Nanobody swaps against a Chitinophaga helix-turn-helix protein

The target is a helix-turn-helix protein from Chitinophaga, possibly a single domain of it: MAGKKSEKLDQEYYKRLGKRIKDLRISAGYKNADFFAYDHGIGRSQYSEYERGKDMRLSTLRKLAVAHGITVDVLLKGLA

The starting nanobody, numbered sequentially rather than by an antibody scheme, is: QVQLQESGGGLVQPGGSLRLSCAASGLTSSIYAMGWFRQAPGKEREFVAMILVKLDLTDYADSVKGRFTISRDNGKNTVYLQMDSLKPEDTAVYYCAAGSRAGGYAFLESFYSSWGQGTQVTVSS

Structure prediction before any mutation:
């Protein structure tokens, strides 16, 4: 029970982060996710999965923060 | 293409409060971030606060964290800087800035393409 509840909470957090990075991409003027990923050196197939709530490496998270001109703590603000 | 107008500067005693406003006009749908910078006499202009306008994500210079709050008006292209617990070292000309996402970080001047004329804030000792 504890493991399944923890996994569900993690998946919900990843989905909130995915929605935020999608909202940031659109706010930055990128209608196309592949174009955003290309411009910022993120694997295009992987990037679409991150927007849908896949877990990512810290290095990818740092790339996303840099791509939006913010720090990681600002990127994650209010998601918990 | 974006015009910025600051207001709300003035003279205040240490410990006092002041609220700055920055109204944006023109091609405002292109604005990704807005920020406040300040320049004290004889010093370089420095970052104060920023907001990513559509998501309301904010950041602050360490020197103003907990004392200053950036916010924006719902439905309008106006951002505010609420300045509380003011100190003499906060004395500066405060500039509003707007950017449509350029390279770099939003705490750097180069991120911003449009600037206001500045408003003077003086905190008398």
């Amino acid at each position: 029970m504890a493991g399944k509840k923890s996994e569900k909470l993690d998946q919900e957090y990843y989905k909130r982060l995915g929605k935020r990075i999608k909202d940031l991409r659109i706010s930055a003027g990128y209608k196309n996710a592949d174009f955003f990923a290309y411009d910022h050196g993120i694997g295009r197939s992987q990037y679409s999965e991150y927007e849908r709530g896949k877990d990512m490496r810290l290095s990818t998270l740092r790339k996303l923060a840099v791509a939006h001109g913010i720090t990681v703590d600002v990127l994650l603000k209010g998601l918990a | 293409q974006v015009q910025l107008q600051e207001s709300g500067g003035g003279l205040v005693q240490p410990g006092g409060s002041l609220r700055l406003s920055c109204a944006a006009s023109g091609l405002t749908s292109s604005i990704y971030a807005m920020g406040w910078f300040r320049q004290a006499p004889g010093k370089e202009r420095e970052f104060v606060a920023m907001i990513l306008v559509k998501l309301d994500l904010t950041d602050y210079a360490d020197s103003v964290k907990g004392r200053f709050t950036i916010s924006r008006d719902n439905g309008k292209n106006t951002v505010y800087l609420q300045m509380d617990s003011l100190k003499p070292e906060d004395t500066a000309v405060y500039y509003c800035a707007a950017g449509s996402r350029a390279g770099g970080y939003a705490f750097l001047e180069s991120f911003y393409s449009s600037w206001g004329q500045g408003t003077q804030v003086t905190v008398s000792s």

All structures and outcomes here are computed predictions, and real binding may differ.

The first mutant carries L55→W/L57→W in the binder's CDR2 and is expected to be a weaker binder than the starting design. The leucines lie against target R20, D23 and L24. The tryptophans reach further, W55 hydrogen bonding to target S27 and W57 spreading over L24, I70, V74 and L75, and CDR3 gains backbone hydrogen bonds. Binder Y32, however, loses its bond to the target H68 backbone, so the added bulk may shift the fit unfavorably. The start remains the incumbent.

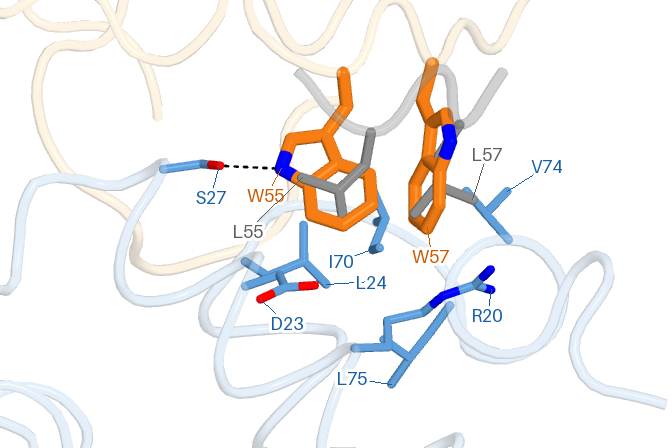
L55→W/L57→W near target R20, D23, L24 and V74, with old side chains in gray, new ones in orange and target residues in blue. Only one of the repeated predictions is pictured each time, with dashes for its possible hydrogen bonds; the text counts only contacts that most of the models share.

With L55→I/R101→L, in CDR2 and CDR3, the modelled interaction gets stronger. I55 covers target D23 and L24 as leucine did. Binder R101 only grazed target H40 and A67, whereas L101 settles against A28 and H68. A compact, uncharged side chain plausibly suits that helical surface better, although the swaps are not tested separately. This mutant becomes the incumbent.

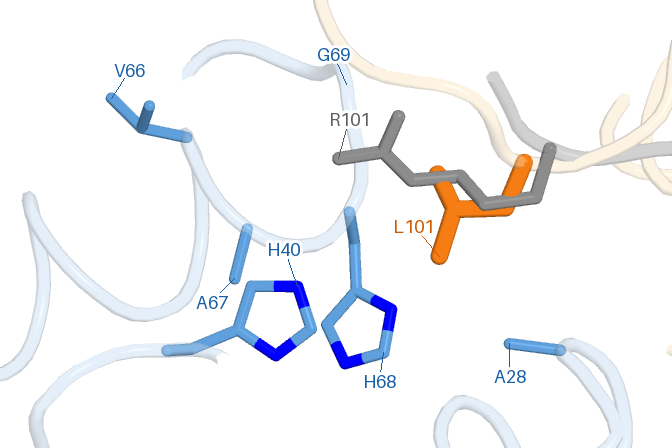
R101→L beside target A28, H40, A67 and H68.

Y32→N/L101→R, in CDR1 and CDR3, gives a much weaker modelled interaction. Binder Y32 rests on target S27, A28 and H68 and hydrogen bonds to both the side chain and backbone of H68. The shorter asparagine only brushes S27 and A28, and arginine gives up the leucine's packing. Neither position now holds target H68, a likely cause of the decline.

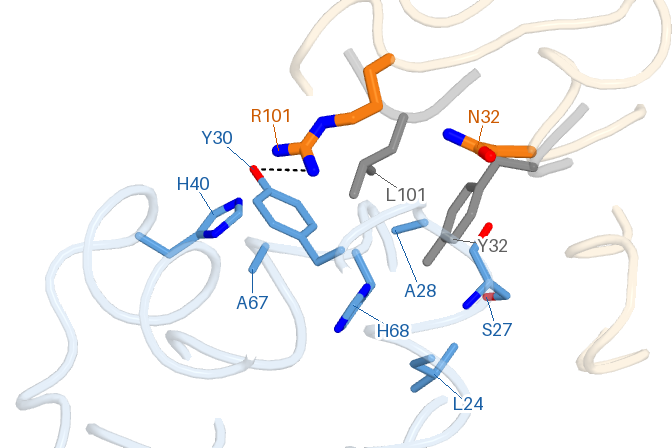
Y32→N/L101→R near target S27, A28, H40 and H68.

The mutant Y32→N/T58→S is also expected to bind much more weakly than the incumbent. N32 again falls short of target H68, this time with binder L101 still present. In CDR2, S58 keeps its backbone hydrogen bond to target K77 but loses the additional bond that threonine makes. The recurring loss at position 32 suggests that its ring matters.

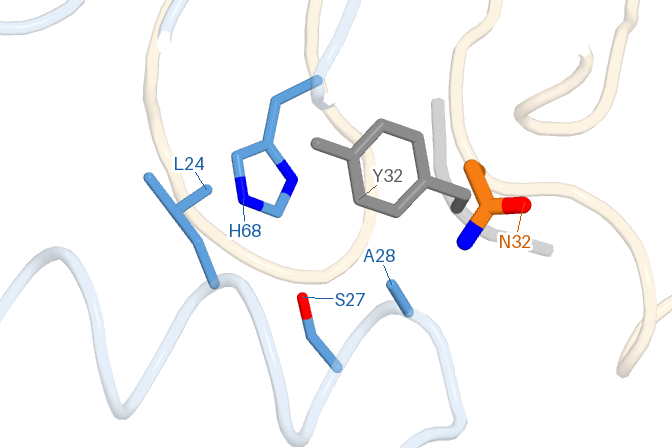
Y32→N beside target S27, A28 and H68.

For M50→R/L101→I, the modelled interaction is far weaker, and no reliable pose emerges. Binder M50, in CDR2, sits at the edge of target I70 and V74, a nonpolar patch that may not tolerate a charge. Isoleucine branches closer to the backbone than leucine and could fit A28 and H68 differently. Neither explanation can be checked without a pose.

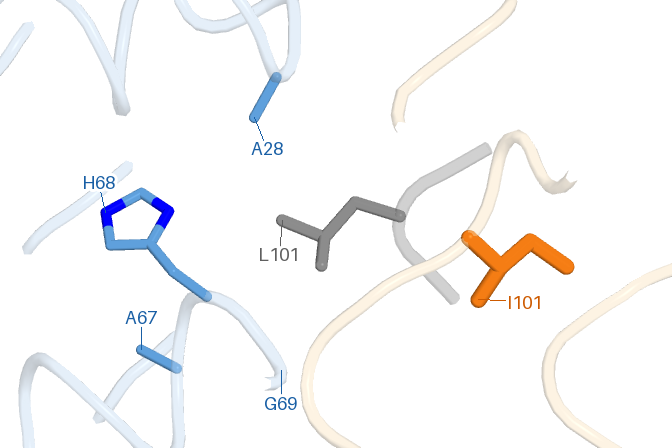
L101→I laid onto the incumbent's pose, near target A28, A67 and H68.

Y32→L/L57→F yields what is expected to be a much weaker binder, again with an uncertain placement. Leucine at 32 has neither the ring nor the hydroxyl that tyrosine offers target H68, while phenylalanine replaces the leucine lying against target R20. Either swap could be responsible.

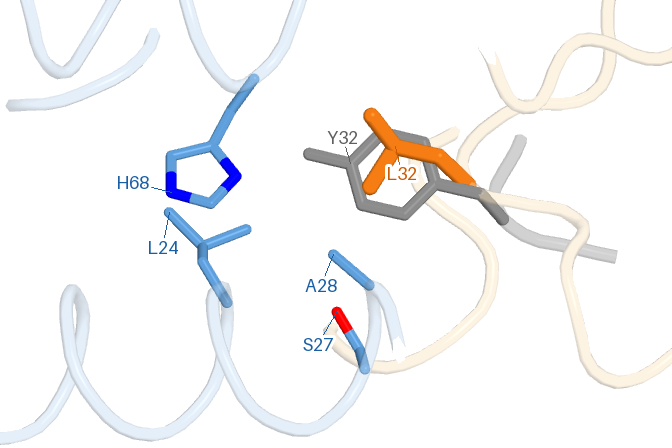
Y32→L near target S27, A28 and H68.

The CDR3 swaps L101→H/Y105→W make the modelled interaction stronger. H101 keeps the contact with target A28 and adds hydrogen bonds to H68 and the A67 backbone, which leucine's side chain cannot form. W105 extends from target I70, where tyrosine lay, onto V66 and G69. These gains appear to outweigh binder Y32 losing its contact with S27 and its bond to the H68 side chain. Both swaps enter the incumbent.

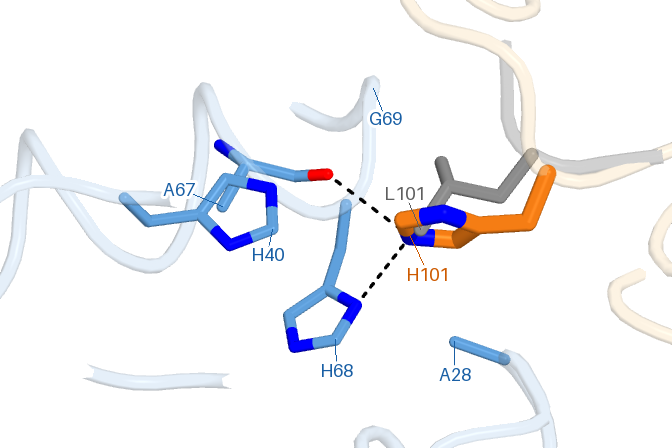
L101→H among target A28, A67 and H68.

K54→M/I55→L, in CDR2, leaves the modelled interaction essentially unchanged. Methionine leans on target S27 as lysine does, and leucine covers D23 and L24 as isoleucine does. This suggests that the charge at 54 and the branching at 55 matter little. The incumbent stays.

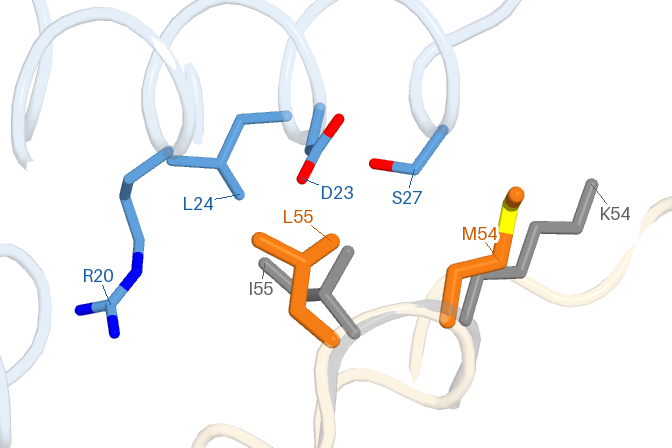
K54→M/I55→L along target D23, L24 and S27.

A far weaker binder is expected from T58→P/A106→P, and the model cannot place it with confidence. In the incumbent, T58 hydrogen bonds to target K77, and A106 in CDR3 pairs backbone to backbone with target G69. Proline lacks an amide hydrogen and restricts the main chain, so it could disrupt either link.

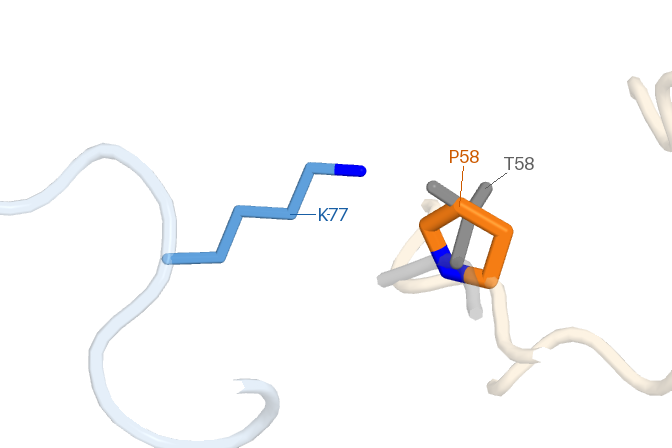
T58→P next to target K77.

The modelled interaction gets much weaker with I55→N/H101→R, which has no dependable pose. Asparagine puts a polar amide where isoleucine covers target L24 and D23. Arginine replaces the histidine bonded to target A67 and H68, and its loose contact in earlier designs suggests a poor fit here.

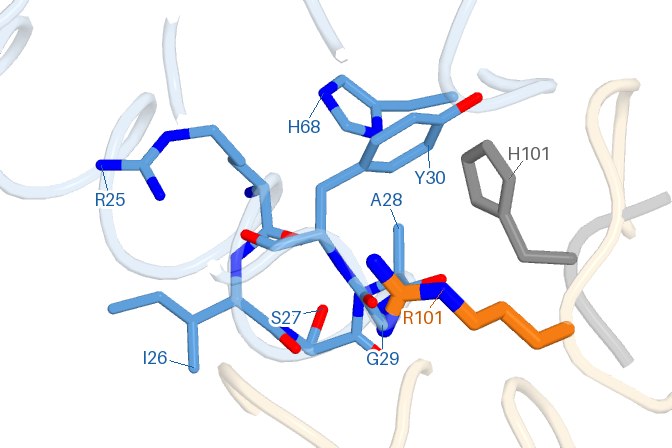
H101→R laid onto the incumbent's pose, near target S27, A28, Y30 and H68.

L52→Y/A106→L is expected to be a much weaker binder. In CDR2, Y52 keeps leucine's contact with target I70, reaches L24 and hydrogen bonds to the H68 backbone, while L106 retains the bond to G69. Binder Y32 trades its bond to the H68 backbone for one to the side chain, and binder H101 loses its bond to H68. The new tyrosine may be crowding its neighbors, though the contacts do not clearly explain so large a decline.

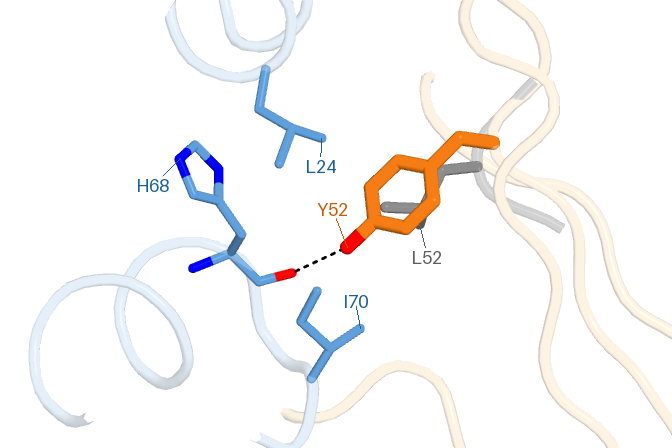
L52→Y near target L24, H68 and I70.

With Y32→P/L57→F, the modelled interaction becomes far weaker and the placement unreliable. Proline cannot reproduce the tyrosine's reach to the target H68 backbone, and it may reshape CDR1. Phenylalanine replaces a leucine that now touches target R20 and V74, but its own effect remains entangled with a change at 32.

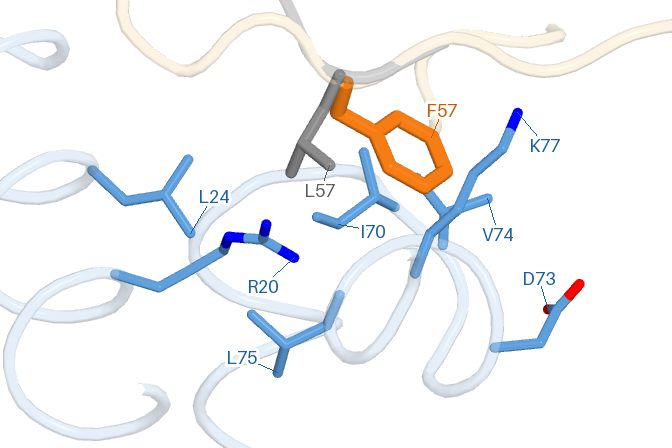
L57→F laid onto the incumbent's pose, near target R20, L24, I70 and V74.

Y32→F/L52→I is expected to be a stronger binder. Without the hydroxyl, F32 gives up the hydrogen bond to the target H68 backbone and instead nestles against L24, S27, A28 and H68. I52 keeps target I70 and adds L24. Closer nonpolar packing around L24 appears to be worth more than the lost bond, and the pair is carried into the incumbent.

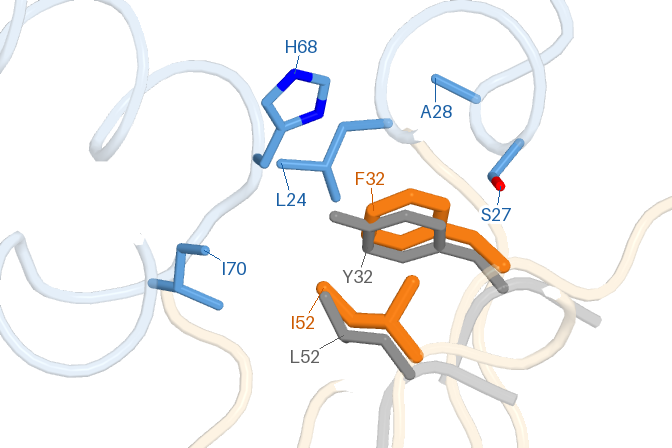
Y32→F/L52→I against target L24, A28, H68 and I70.

F32→L/K54→G makes the modelled interaction much weaker. Of the surface phenylalanine covers, L32 keeps only target A28, and G54 scarcely reaches S27. Binder I52 also loses target I70, and binder L57 loses R20. The smaller residues seem to leave the interface underfilled, despite a new backbone hydrogen bond from binder V53 to S27.

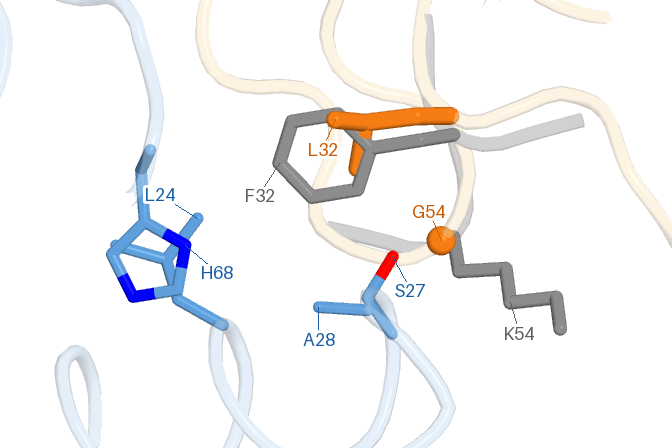
F32→L/K54→G near target L24, S27, A28 and H68.

Restoring two tyrosines through F32→Y/W105→Y gives a weaker modelled interaction. Y32 regains the bond to the target H68 backbone but loses L24, while Y105 touches G69 and I70 just as tryptophan does in the incumbent. The visible difference points to packing on L24, although the smaller ring at 105 may also contribute.

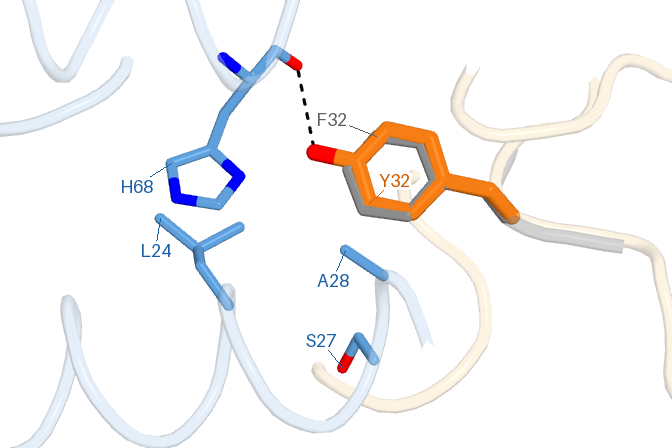
F32→Y beside target L24, A28 and H68.

The CDR2 mutant I52→P/D59→E is expected to be a far weaker binder and has no trustworthy pose. Proline replaces the isoleucine bridging target L24 and I70 and may distort the start of the loop. Glutamate keeps the charge but lengthens the side chain next to target V74. Their effects cannot be separated.

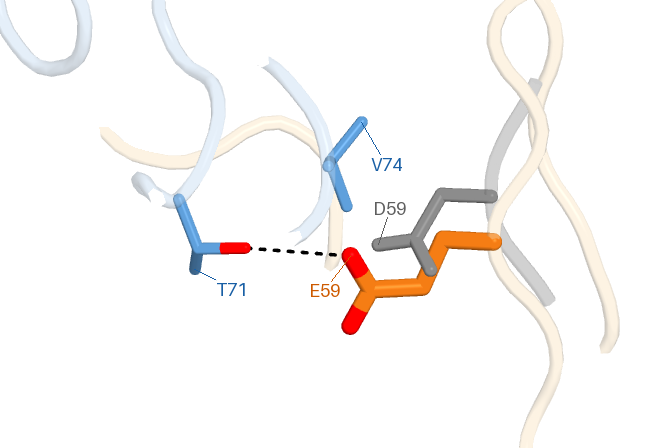
D59→E near target T71 and V74.

Under H101→S/G103→W, both in CDR3, the modelled interaction gets weaker. Serine makes no lasting contact, forfeiting histidine's packing on target A28 and H68 and its bonds to A67 and H68. W103 stays as disengaged as the glycine, so the likelier cause is that serine is too short.

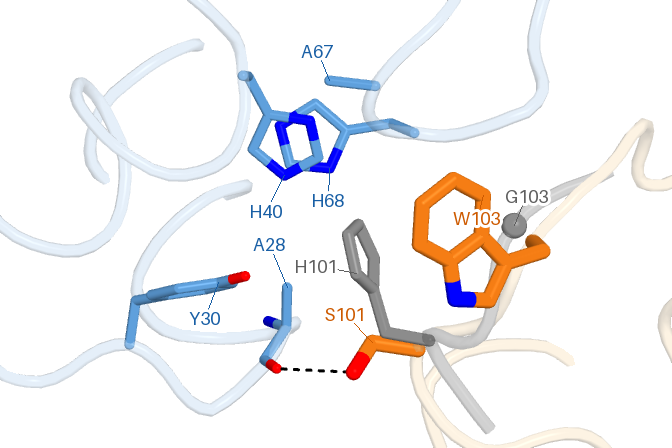
H101→S/G103→W near target A28, H40, A67 and H68.

A weaker binder is expected with F32→W/D59→V. W32 hydrogen bonds to target S27 and still touches H68, but leaves L24 and A28. V59 contacts target V74 as aspartate does. Binder I52 comes away from target L24 and I70, and binder L57 from R20, suggesting that the larger ring props the interface open.

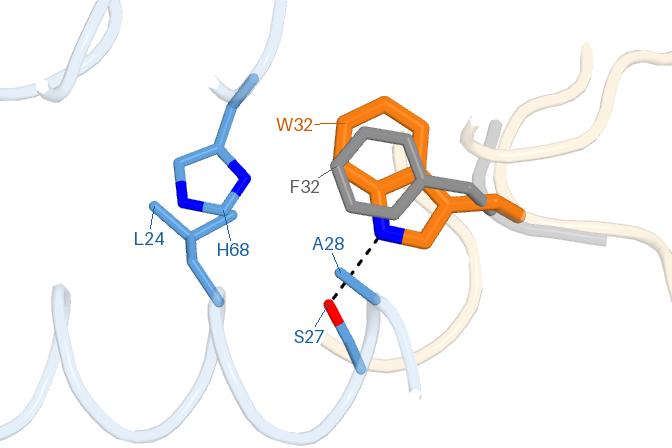
F32→W against target S27 and H68, with L24 and A28 nearby.

L57→F/D59→Y leads to a far weaker modelled interaction, with no settled pose. Aromatic rings replace the CDR2 leucine on target R20 and V74 and the aspartate beside V74. Every mutant containing F57 loses its pose, but each has a second swap, and the larger W57 retained a pose, so size alone is not the explanation.

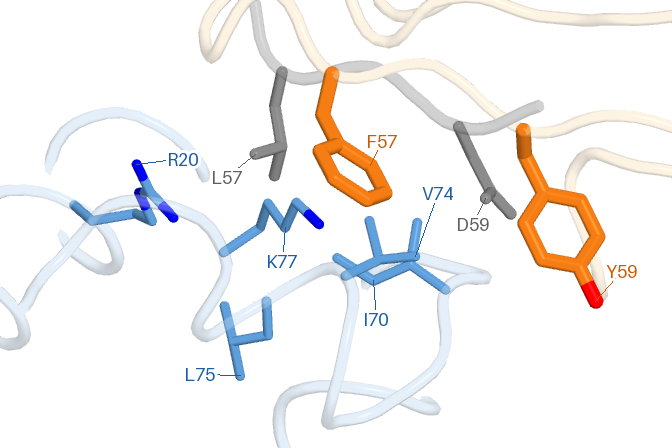
L57→F/D59→Y near target R20, I70, V74 and K77.

The best design overall is the incumbent carrying Y32→F/L52→I/L55→I/R101→H/Y105→W relative to the start. It is expected to be a much stronger binder than the starting nanobody, and its interface is predicted with confidence.

Its sequence is: QVQLQESGGGLVQPGGSLRLSCAASGLTSSIFAMGWFRQAPGKEREFVAMIIVKIDLTDYADSVKGRFTISRDNGKNTVYLQMDSLKPEDTAVYYCAAGSHAGGWAFLESFYSSWGQGTQVTVSS

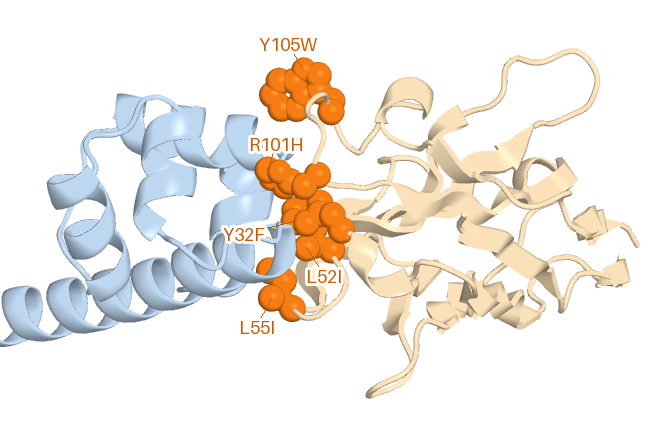
The final complex, with the target in pale blue, the binder in pale orange and side chains that differ from the start as orange spheres.

The predictions favor a binder that closely fills the helical surface formed by target L24, S27, A28 and H68 and continues across G69, I70 and V74. At binder position 32 they favor an aromatic ring of moderate size, with phenylalanine in the best design and tyrosine workable. At 101 they favor histidine, which both packs and hydrogen bonds around target A67 and H68. Aliphatic side chains suit 52, 55 and 57, tryptophan suits 105 over G69 and I70, and either lysine or methionine serves at 54. The hydrogen bonds from binder T58 to target K77 and from the binder A106 backbone to target G69 appear worth preserving.

The predictions disfavor small or oversized residues at 32, arginine or serine at 101, arginine at 50, aromatic replacements at 52, 55, 57 and 59, and proline at the contact positions tried. Because the swaps come in pairs, these preferences are inferences, firmest at 32 and 101, where several mutants agree. Added contacts do not by themselves mean stronger predicted binding, particularly when they displace existing ones around target H68.